# A helical minibinder against a four-helix bundle protein

The surface this binder covers is a long, largely hydrophobic strip along neighboring helices of a four-helix bundle protein from the Patescibacteria group. The binder has 85 residues and lays its second helix along the strip, with its third alongside. All structures and binding outcomes here are computational estimates, and none has been measured.

Target sequence: MNVIHTIKQVYSALYQTGNKLTKRDKLGIHAQIENIALEIMSDIINASISNKILKQTYLEHSRTSLEILKHLVRTEYELKIIDQKTYIRIEGLLIETSKQINGWLKYITQNPTK

Starting binder: SEIEELLEELKELKEELKGFLDELRENDGNLDPGTVNSISQIFIQATRVYMRLKEESEEEGDEEAEEEADELLEDMAERLRSFVR

Modelled complex:
Amino acid sequence: MNVIHTIKQVYSALYQTGNKLTKRDKLGIHAQIENIALEIMSDIINASISNKILKQTYLEHSRTSLEILKHLVRTEYELKIIDQKTYIRIEGLLIETSKQINGWLKYITQNPTK
Amino acid sequence: SEIEELLEELKELKEELKGFLDELRENDGNLDPGTVNSISQIFIQATRVYMRLKEESEEEGDEEAEEEADELLEDMAERLRSFVR
């Protein structure tokens, strides 16, 4: 399951970006972005070790959180807190994470236990 | 050193994760939500320690520590991936 690896890459990119920001932005909007990324990571891990019903619930929650994260990262770009290169890299990782979560949800619904 | 302390912390988190996953496996995945949450929180903390360790290792040019950090976190991630179902 590559989604754990992909969300790690998201968090790594966000962490490295945070080190370059002003104190206001690092402790403000960017701190919220980092926390949401960790919440998504927790949902993914909980999904990986939980039964099918809870697994679906965690994955659906992570999908909602991921949409919020996409919007906040776009807001950082629009406010010029991050540059275009950084935004494109992080957005690409977020899109990949979204595809992997959706694929996992499809697998769960198409492959019932026995 | 700070790098050695961070490596030791990451190794301890890896052992804790292994212990909880072994317990979950022995109970056929039927553990209470508190134990499930402990697993995810261990990995979250490991990720935080890992990022600090990577930052310190890059600043010091300690390629061995950087490689060890990568291996530790990847092993933890692989243990989680192998548990999926």
């Amino acid at each position: 399951m590559n989604v754990i690896h992909t969300i790690k890459q998201v968090y790594s990119a966000l962490y490295q970006t945070g080190n370059k920001l002003t104190k206001r932005d690092k402790l403000g909007i960017h701190a919220q972005i980092e926390n949401i990324a960790l919440e998504i990571m927790s949902d993914i891990i909980n999904a990986s070790i939980s039964n099918k019903i809870l697994k679906q619930t965690y994955l659906e929650h992570s999908r909602t959180s991921l949409e919020i994260l996409k919007h906040l990262v776009r807001t950082e770009y629009e406010l010029k807190i991050i540059d275009q290169k950084t935004y494109i890299r992080i957005e690409g990782l977020l899109i990949e994470t979204s595809k992997q979560i959706n694929g996992w949800l499809k697998y769960i619904t198409q492959n019932p236990t026995k | 050193s700070e790098i050695e302390e961070l490596l030791e912390e990451l190794k301890e988190l890896k052992e804790e994760l292994k212990g909880f996953l072994d317990e979950l496996r022995e109970n056929d995945g039927n553990l209470d939500p508190g134990t499930v949450n402990s697993i995810s929180q261990i990995f979250i903390q490991a990720t935080r320690v890992y990022m600090r360790l990577k930052e310190e290792s890059e600043e010091e040019g300690d390629e061995e520590a950087e490689e060890e950090a990568d291996e530790l976190l990847e092993d933890m991630a692989e243990r989680l991936r192998s548990f999926v179902r």

On the target, Leu38, Met41, Ile45 and Ile49 line one helix, with Ser42 and Asn46 beside them, while another supplies Ile4, Lys8, Tyr11 and Tyr15. Mutations always refer to the binder, and each design is made from and compared with the parent, the best design so far.

## The middle of the strip and its borders

With L24W/R81I, the predicted binding verdict is neutral. Binder Leu24 rests against target Ile49, whereas tryptophan hydrogen-bonds to that residue's backbone. Ile81 settles against target Asn2, Ile4 and His5, which the arginine only grazes, and binder Glu74 and Glu78 gain hydrogen bonds to His5. These additions at the margins bring no evident benefit, and the starting binder remains the parent.

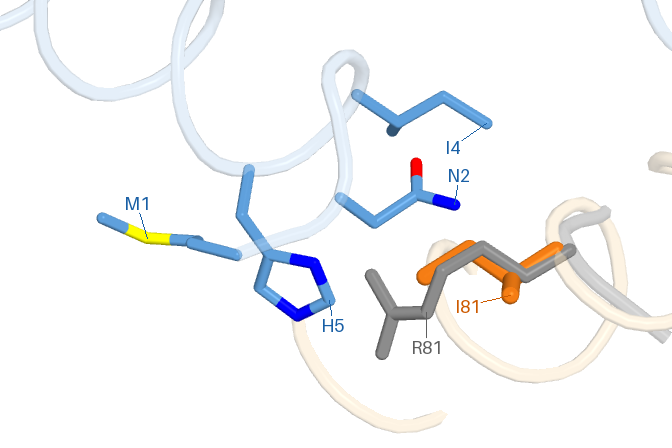
R81I near target Met1, Asn2, Ile4 and His5, with the old side chain gray, the new one orange and target residues blue. Throughout, dashed lines are the polar contacts of just the one model drawn; only those that persist from model to model count as bonds in the text.

Carrying I44V/A77D, the binder is predicted to bind more strongly than the parent. Alanine 77 hardly reaches target Lys8, but aspartate forms a salt bridge with it. The smaller Val44 keeps target Leu38 and Ser42 while letting go of Met41. Elsewhere, binder Gln41 gains a hydrogen bond to Ser42 and binder Arg48 meets Leu38, although binder Leu24 and Phe43 lose some packing. The charge pair is an attractive explanation, but the mutations arrive together and neither can claim the gain. This design becomes the parent.

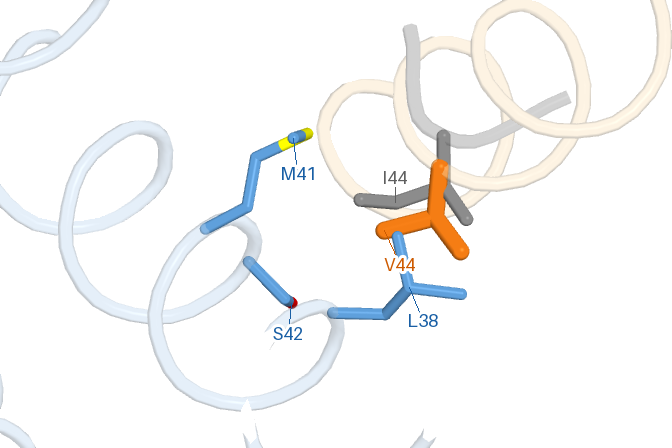
I44V beside target Leu38, Met41 and Ser42.

The S40N/V84R variant's modelled binding falls far below the parent's, and no reliable bound arrangement emerges. In the parent, binder Ser40 sits against target Ser42 and Ile45 and hydrogen-bonds to Ser42 and Asn46, while binder Val84 lies on target Ser48. Asparagine may be too large for the first site, or arginine may be unwelcome at the second.

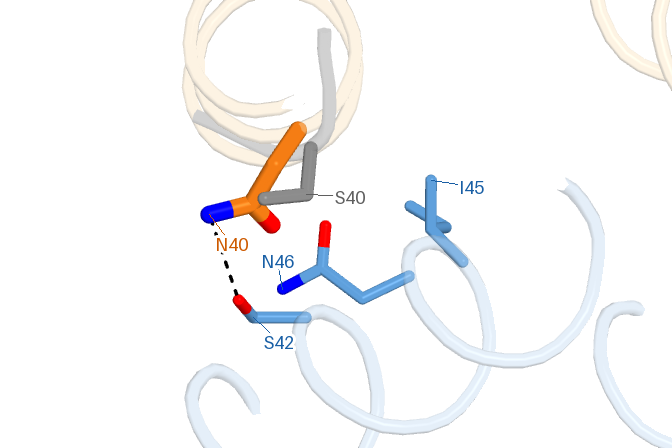
S40N with target Ser42, Ile45 and Asn46.

D77Q/F83E leaves predicted binding about where it is. Gln77 replaces the salt bridge with a hydrogen bond to the same target Lys8 and adds packing against Ile4, while binder Phe43 and Val44 recover contact with target Met41. Position 83 only skims target Ser48 and Ile49 with either side chain. A neutral partner for the lysine therefore seems acceptable, but the parent stays.

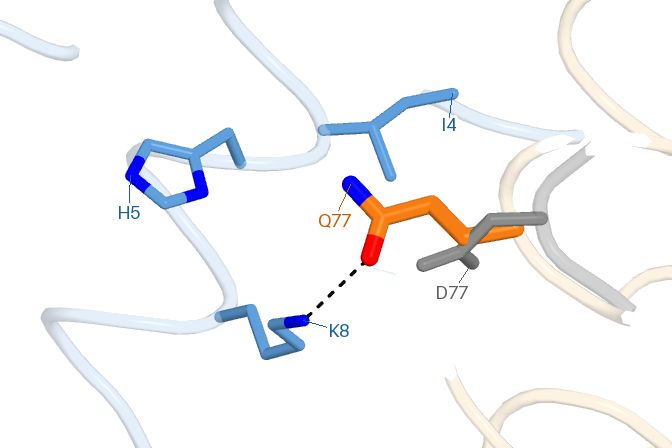
D77Q next to target Ile4, His5 and Lys8.

## The tyrosine patch and the central helix

For M51L/R85Q, the computed verdict is unfavorable. Leu51 touches the same target residues as the methionine: Tyr11, Ser12 and Tyr15. Binder residue 85 keeps its backbone hydrogen bond to target Ser48 but loses the one to target Lys55. Either that loss or a poorer fit of branched leucine against the tyrosines could account for the drop.

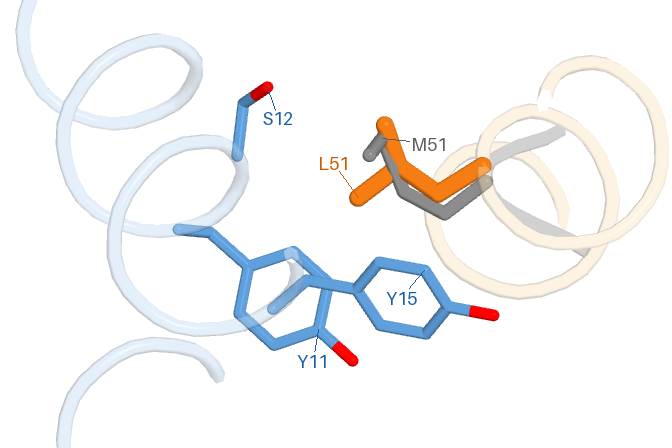
M51L against target Tyr11, Ser12 and Tyr15.

With Q41S/R81M, the binder is expected to bind much as the parent does. Shortening binder Gln41 removes its hydrogen bond to target Ser42, while Met81 finds target Met1 where the arginine has no lasting partner. Either both contacts matter little or the changes cancel, and neither mutation is kept.

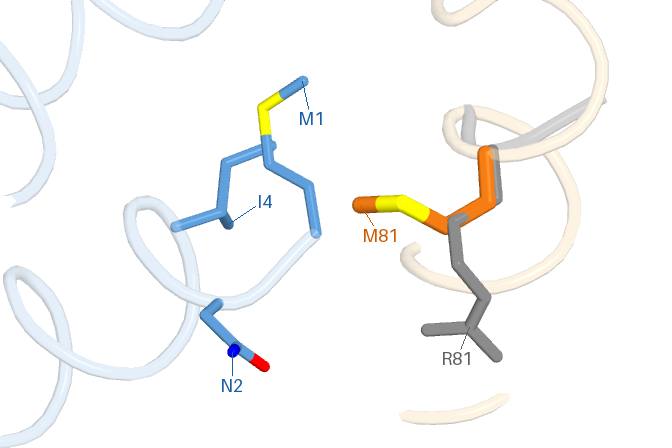
R81M near target Met1, Asn2 and Ile4.

The V44P/M51F variant underperforms the parent in predicted binding. The contacts do not explain this: Pro44 keeps target Leu38 and Ser42 and adds Met41, Phe51 retains the methionine's partners, and binder Phe43 gains packing. Proline lacks a backbone NH and may strain the binder's central helix, or the rigid ring at 51 may suit the target tyrosines less well than flexible methionine.

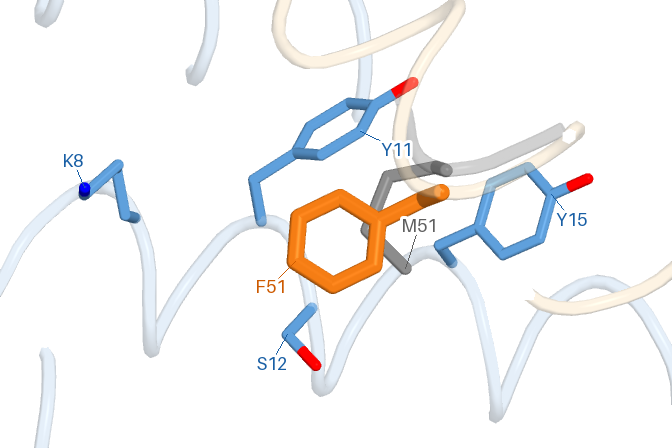
M51F among target Lys8, Tyr11, Ser12 and Tyr15.

S40A/F43Y pushes predicted binding upward. Ala40 gives up the serine's hydrogen bonds but stays against target Ser42 and Ile45. Where the parent's Phe43 packs only against Ile45, Tyr43 also reaches target Met41 and Lys8, and hydrogen-bonds to the lysine. Binder Asn37 now bonds to target Asn46, and Val44 regains Met41.

Tyrosine plausibly suits this spot because its ring covers nonpolar surface while its hydroxyl meets a charged group, though its share cannot be separated from the alanine's. Both mutations join I44V/A77D in the new parent.

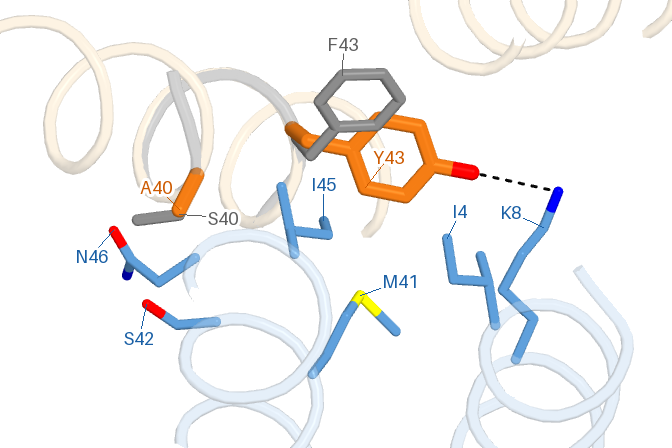
S40A/F43Y with target Ile4, Lys8, Met41, Ser42, Ile45 and Asn46.

## The ends of the strip and the third helix

The computed verdict on G29K/P33E is neutral, and the parent is unchanged. Binder position 29 sits in a loop and has no steady hold on the target as either glycine or lysine. Glu33 leans on target Leu54, which the proline only brushes. Binder Tyr43 picks up target Ile4, while Asn37 loses its bond to target Asn46.

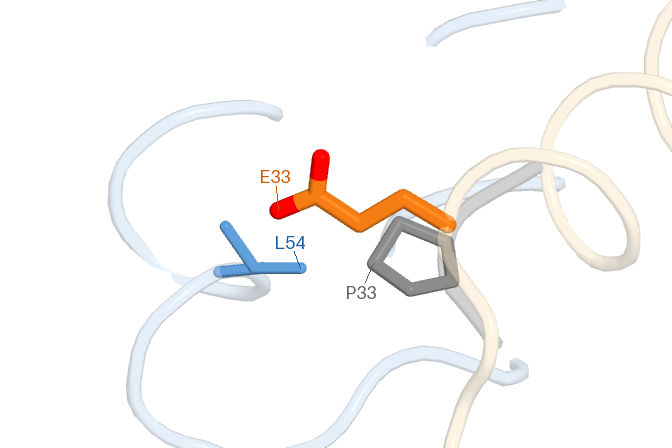
P33E beside target Leu54.

Carrying E55G/L80F, the binder is predicted to be weaker than the parent, and it docks differently. Binder Glu55 normally lies against target Tyr15 and hydrogen-bonds to it and Asn19, while Leu80 covers target Ile45 and Ile49 toward the other end. Neither replacement keeps a steady contact. Glycine removes a polar anchor and tends to loosen helices, and phenylalanine may not fit the leucine's space, so either could unseat the binder.

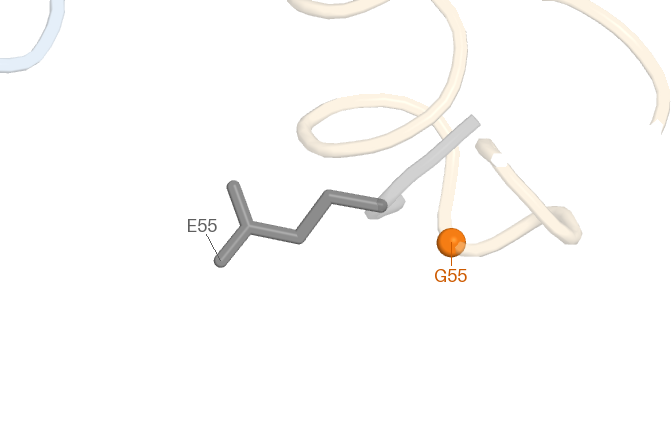
E55G with the old binder laid onto the new pose, where no target residue is close enough to be drawn.

Modelled binding of the D77E/R85Q variant falls short of the parent's. Glu77 keeps the negative charge but turns to target Ile4 and His5, hydrogen-bonding to the histidine and abandoning the Lys8 salt bridge. Binder Tyr43 also loses its hold on Lys8, though Leu73 now packs there. Residue 85 is marginal before and after. Since equally long glutamine reaches Lys8 in an earlier parent, length alone is an unlikely cause; the lysine's loss of polar partners fits better, although R85Q may contribute.

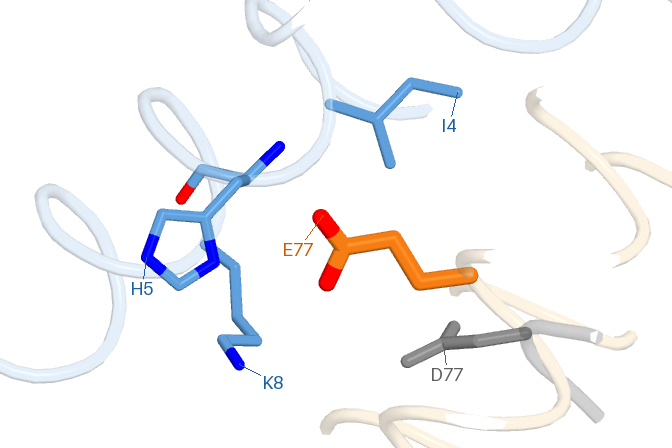
D77E near target Ile4, His5 and Lys8.

## Around target Ile49

L24F/L80V moves predicted binding downward. Phe24 makes fuller contact with target Ile49 than the leucine does, but Val80 merely grazes target Ile4 and Ile45, where Leu80 packs against Ile45 and Ile49. The likely reading is that valine is too short to cover this hydrophobic patch, and that the ring at 24 does not compensate.

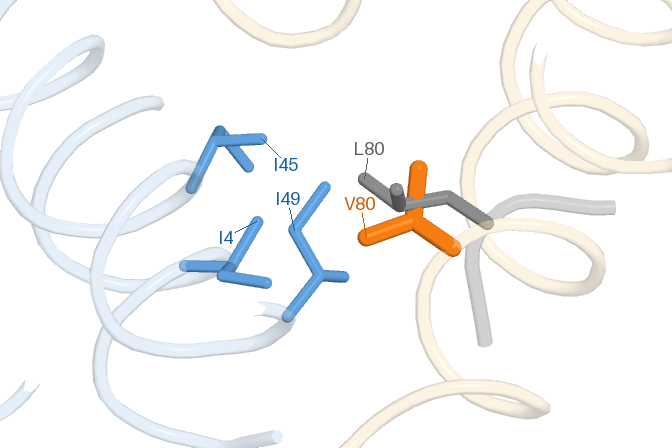
L80V with target Ile4, Ile45 and Ile49.

For L24E/R52I, the predicted verdict is strongly unfavorable, and the binder adopts another pose. Binder position 24 leaves the vicinity of target Ile49 to pack and hydrogen-bond with Tyr15, while position 52 travels the opposite way, from near Tyr15 to near Ile49. Putting a charge by the hydrophobic end and a nonpolar side chain by the more polar end may undermine the original orientation.

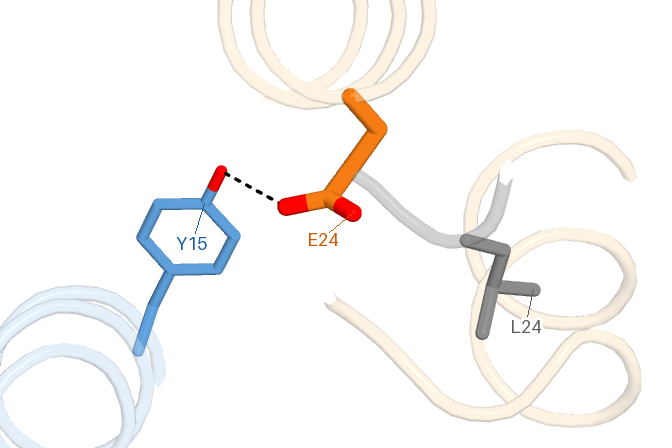
L24E and target Tyr15, with the old binder laid onto the new pose.

With L24I/L31N, the binder is expected to be about as strong as the parent, which stays in place. Ile24, like leucine, only skirts target Ile49. In the binder's loop, Asn31 trades the leucine's packing against target Ile49 and Ser50 for a hydrogen bond to the Ile49 backbone. This rim apparently accepts either kind of contact.

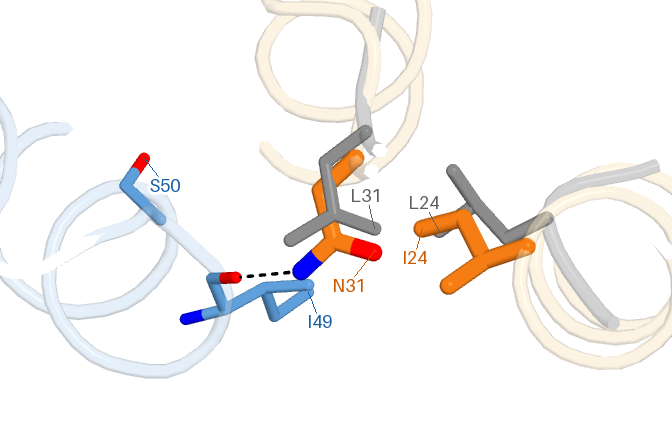
L31N and L24I beside target Ile49 and Ser50.

The L31P/V36A variant also parallels the parent in computed binding and is not carried forward. Pro31 loses most of the leucine's contact, and Ala36 keeps target Ile49 but no longer reaches Asn46. Binder Asn37 also drops its bond to Asn46, while Tyr43 gains target Ile4. So much trimming at so little cost suggests that these contacts are secondary.

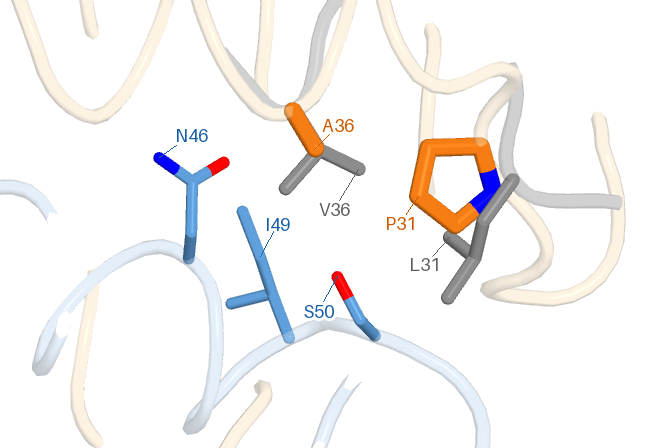
V36A and L31P near target Asn46, Ile49 and Ser50.

## Target Lys8 and Leu38

Y43K/D77W sends predicted binding sharply downward, leaving no dependable model of the complex. Both polar partners of target Lys8 are replaced at once. Lysine at 43 would bring like charges together and remove the ring that covers target Met41 and Ile45, while tryptophan at 77 would put bulk in place of the salt bridge. Without a pose, these explanations remain inferences.

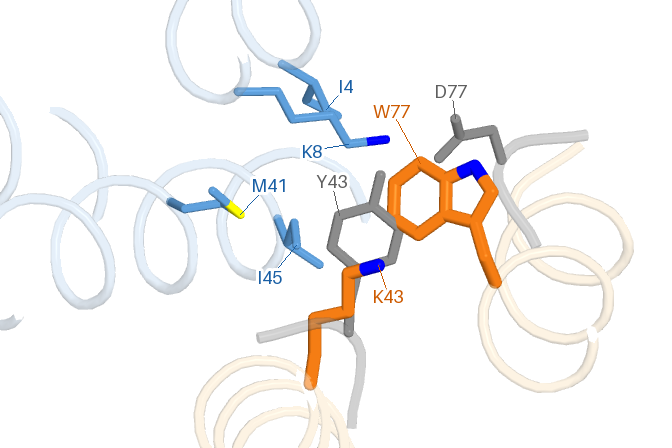
Y43K/D77W with target Ile4, Lys8, Met41 and Ile45.

The modelled verdict on R48L/L80V is strongly unfavorable. Binder Leu48 keeps the arginine's contact with target Leu38 and adds Tyr11, but Val80 again has little purchase on Ile45. The pose shifts, and binder Thr47 and Glu55 lose their packing against target Tyr11 and Tyr15, respectively. Both designs containing L80V decline, which casts suspicion on the valine, though the deeper fall here may involve Leu48.

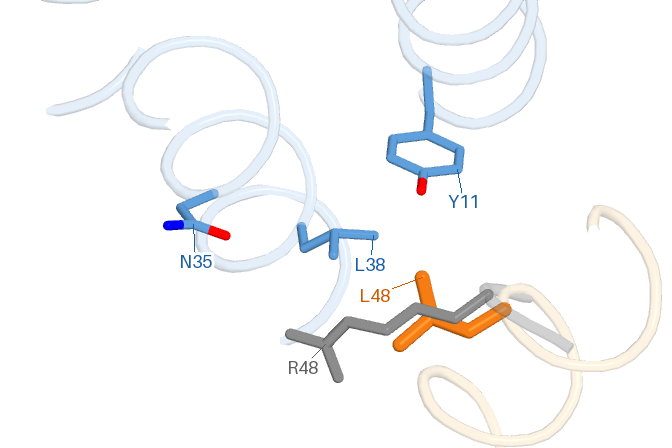
R48L near target Tyr11, Asn35 and Leu38.

## What the target wants from a binder

The best design carries S40A/F43Y/I44V/A77D. It is predicted to bind far better than the starting binder, and its interface is modelled with confidence.

Its sequence: SEIEELLEELKELKEELKGFLDELRENDGNLDPGTVNSIAQIYVQATRVYMRLKEESEEEGDEEAEEEADELLEDMDERLRSFVR

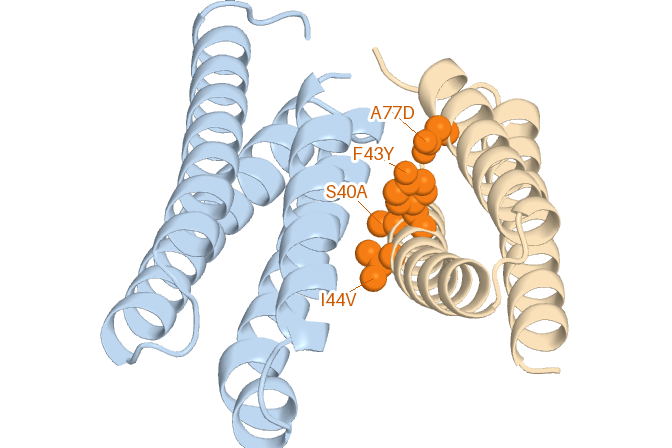
The final complex, with the target pale blue, the binder pale orange and side chains that differ from the start shown as orange spheres.

The predictions favor a central binder helix with compact side chains, Ala40 and Val44, against the target helix bearing Leu38, Met41, Ser42 and Ile45. Between them, binder Tyr43 covers nonpolar surface and hydrogen-bonds to target Lys8. That lysine also seems to want a polar partner at binder position 77, where aspartate serves and glutamine appears tolerable.

Toward one end, the favored design keeps Thr47 and flexible Met51 on the target tyrosines, Arg48 on target Leu38, and Glu55 bonded to target Tyr15 and Asn19. Toward the other, it keeps medium-sized, hydrophobic Leu80 over target Ile45 and Ile49. Binder positions 29, 31, 33, 36, 41, 81 and 83 look more forgiving, and extra contacts at the margins bring no clear predicted gain.

Because the mutations come in pairs, the warnings are provisional. The predictions argue against a larger side chain at binder position 40, proline or glycine in the central helix, a charge at 24, resizing Leu80, replacing Met51, and depriving target Lys8 of its polar partners.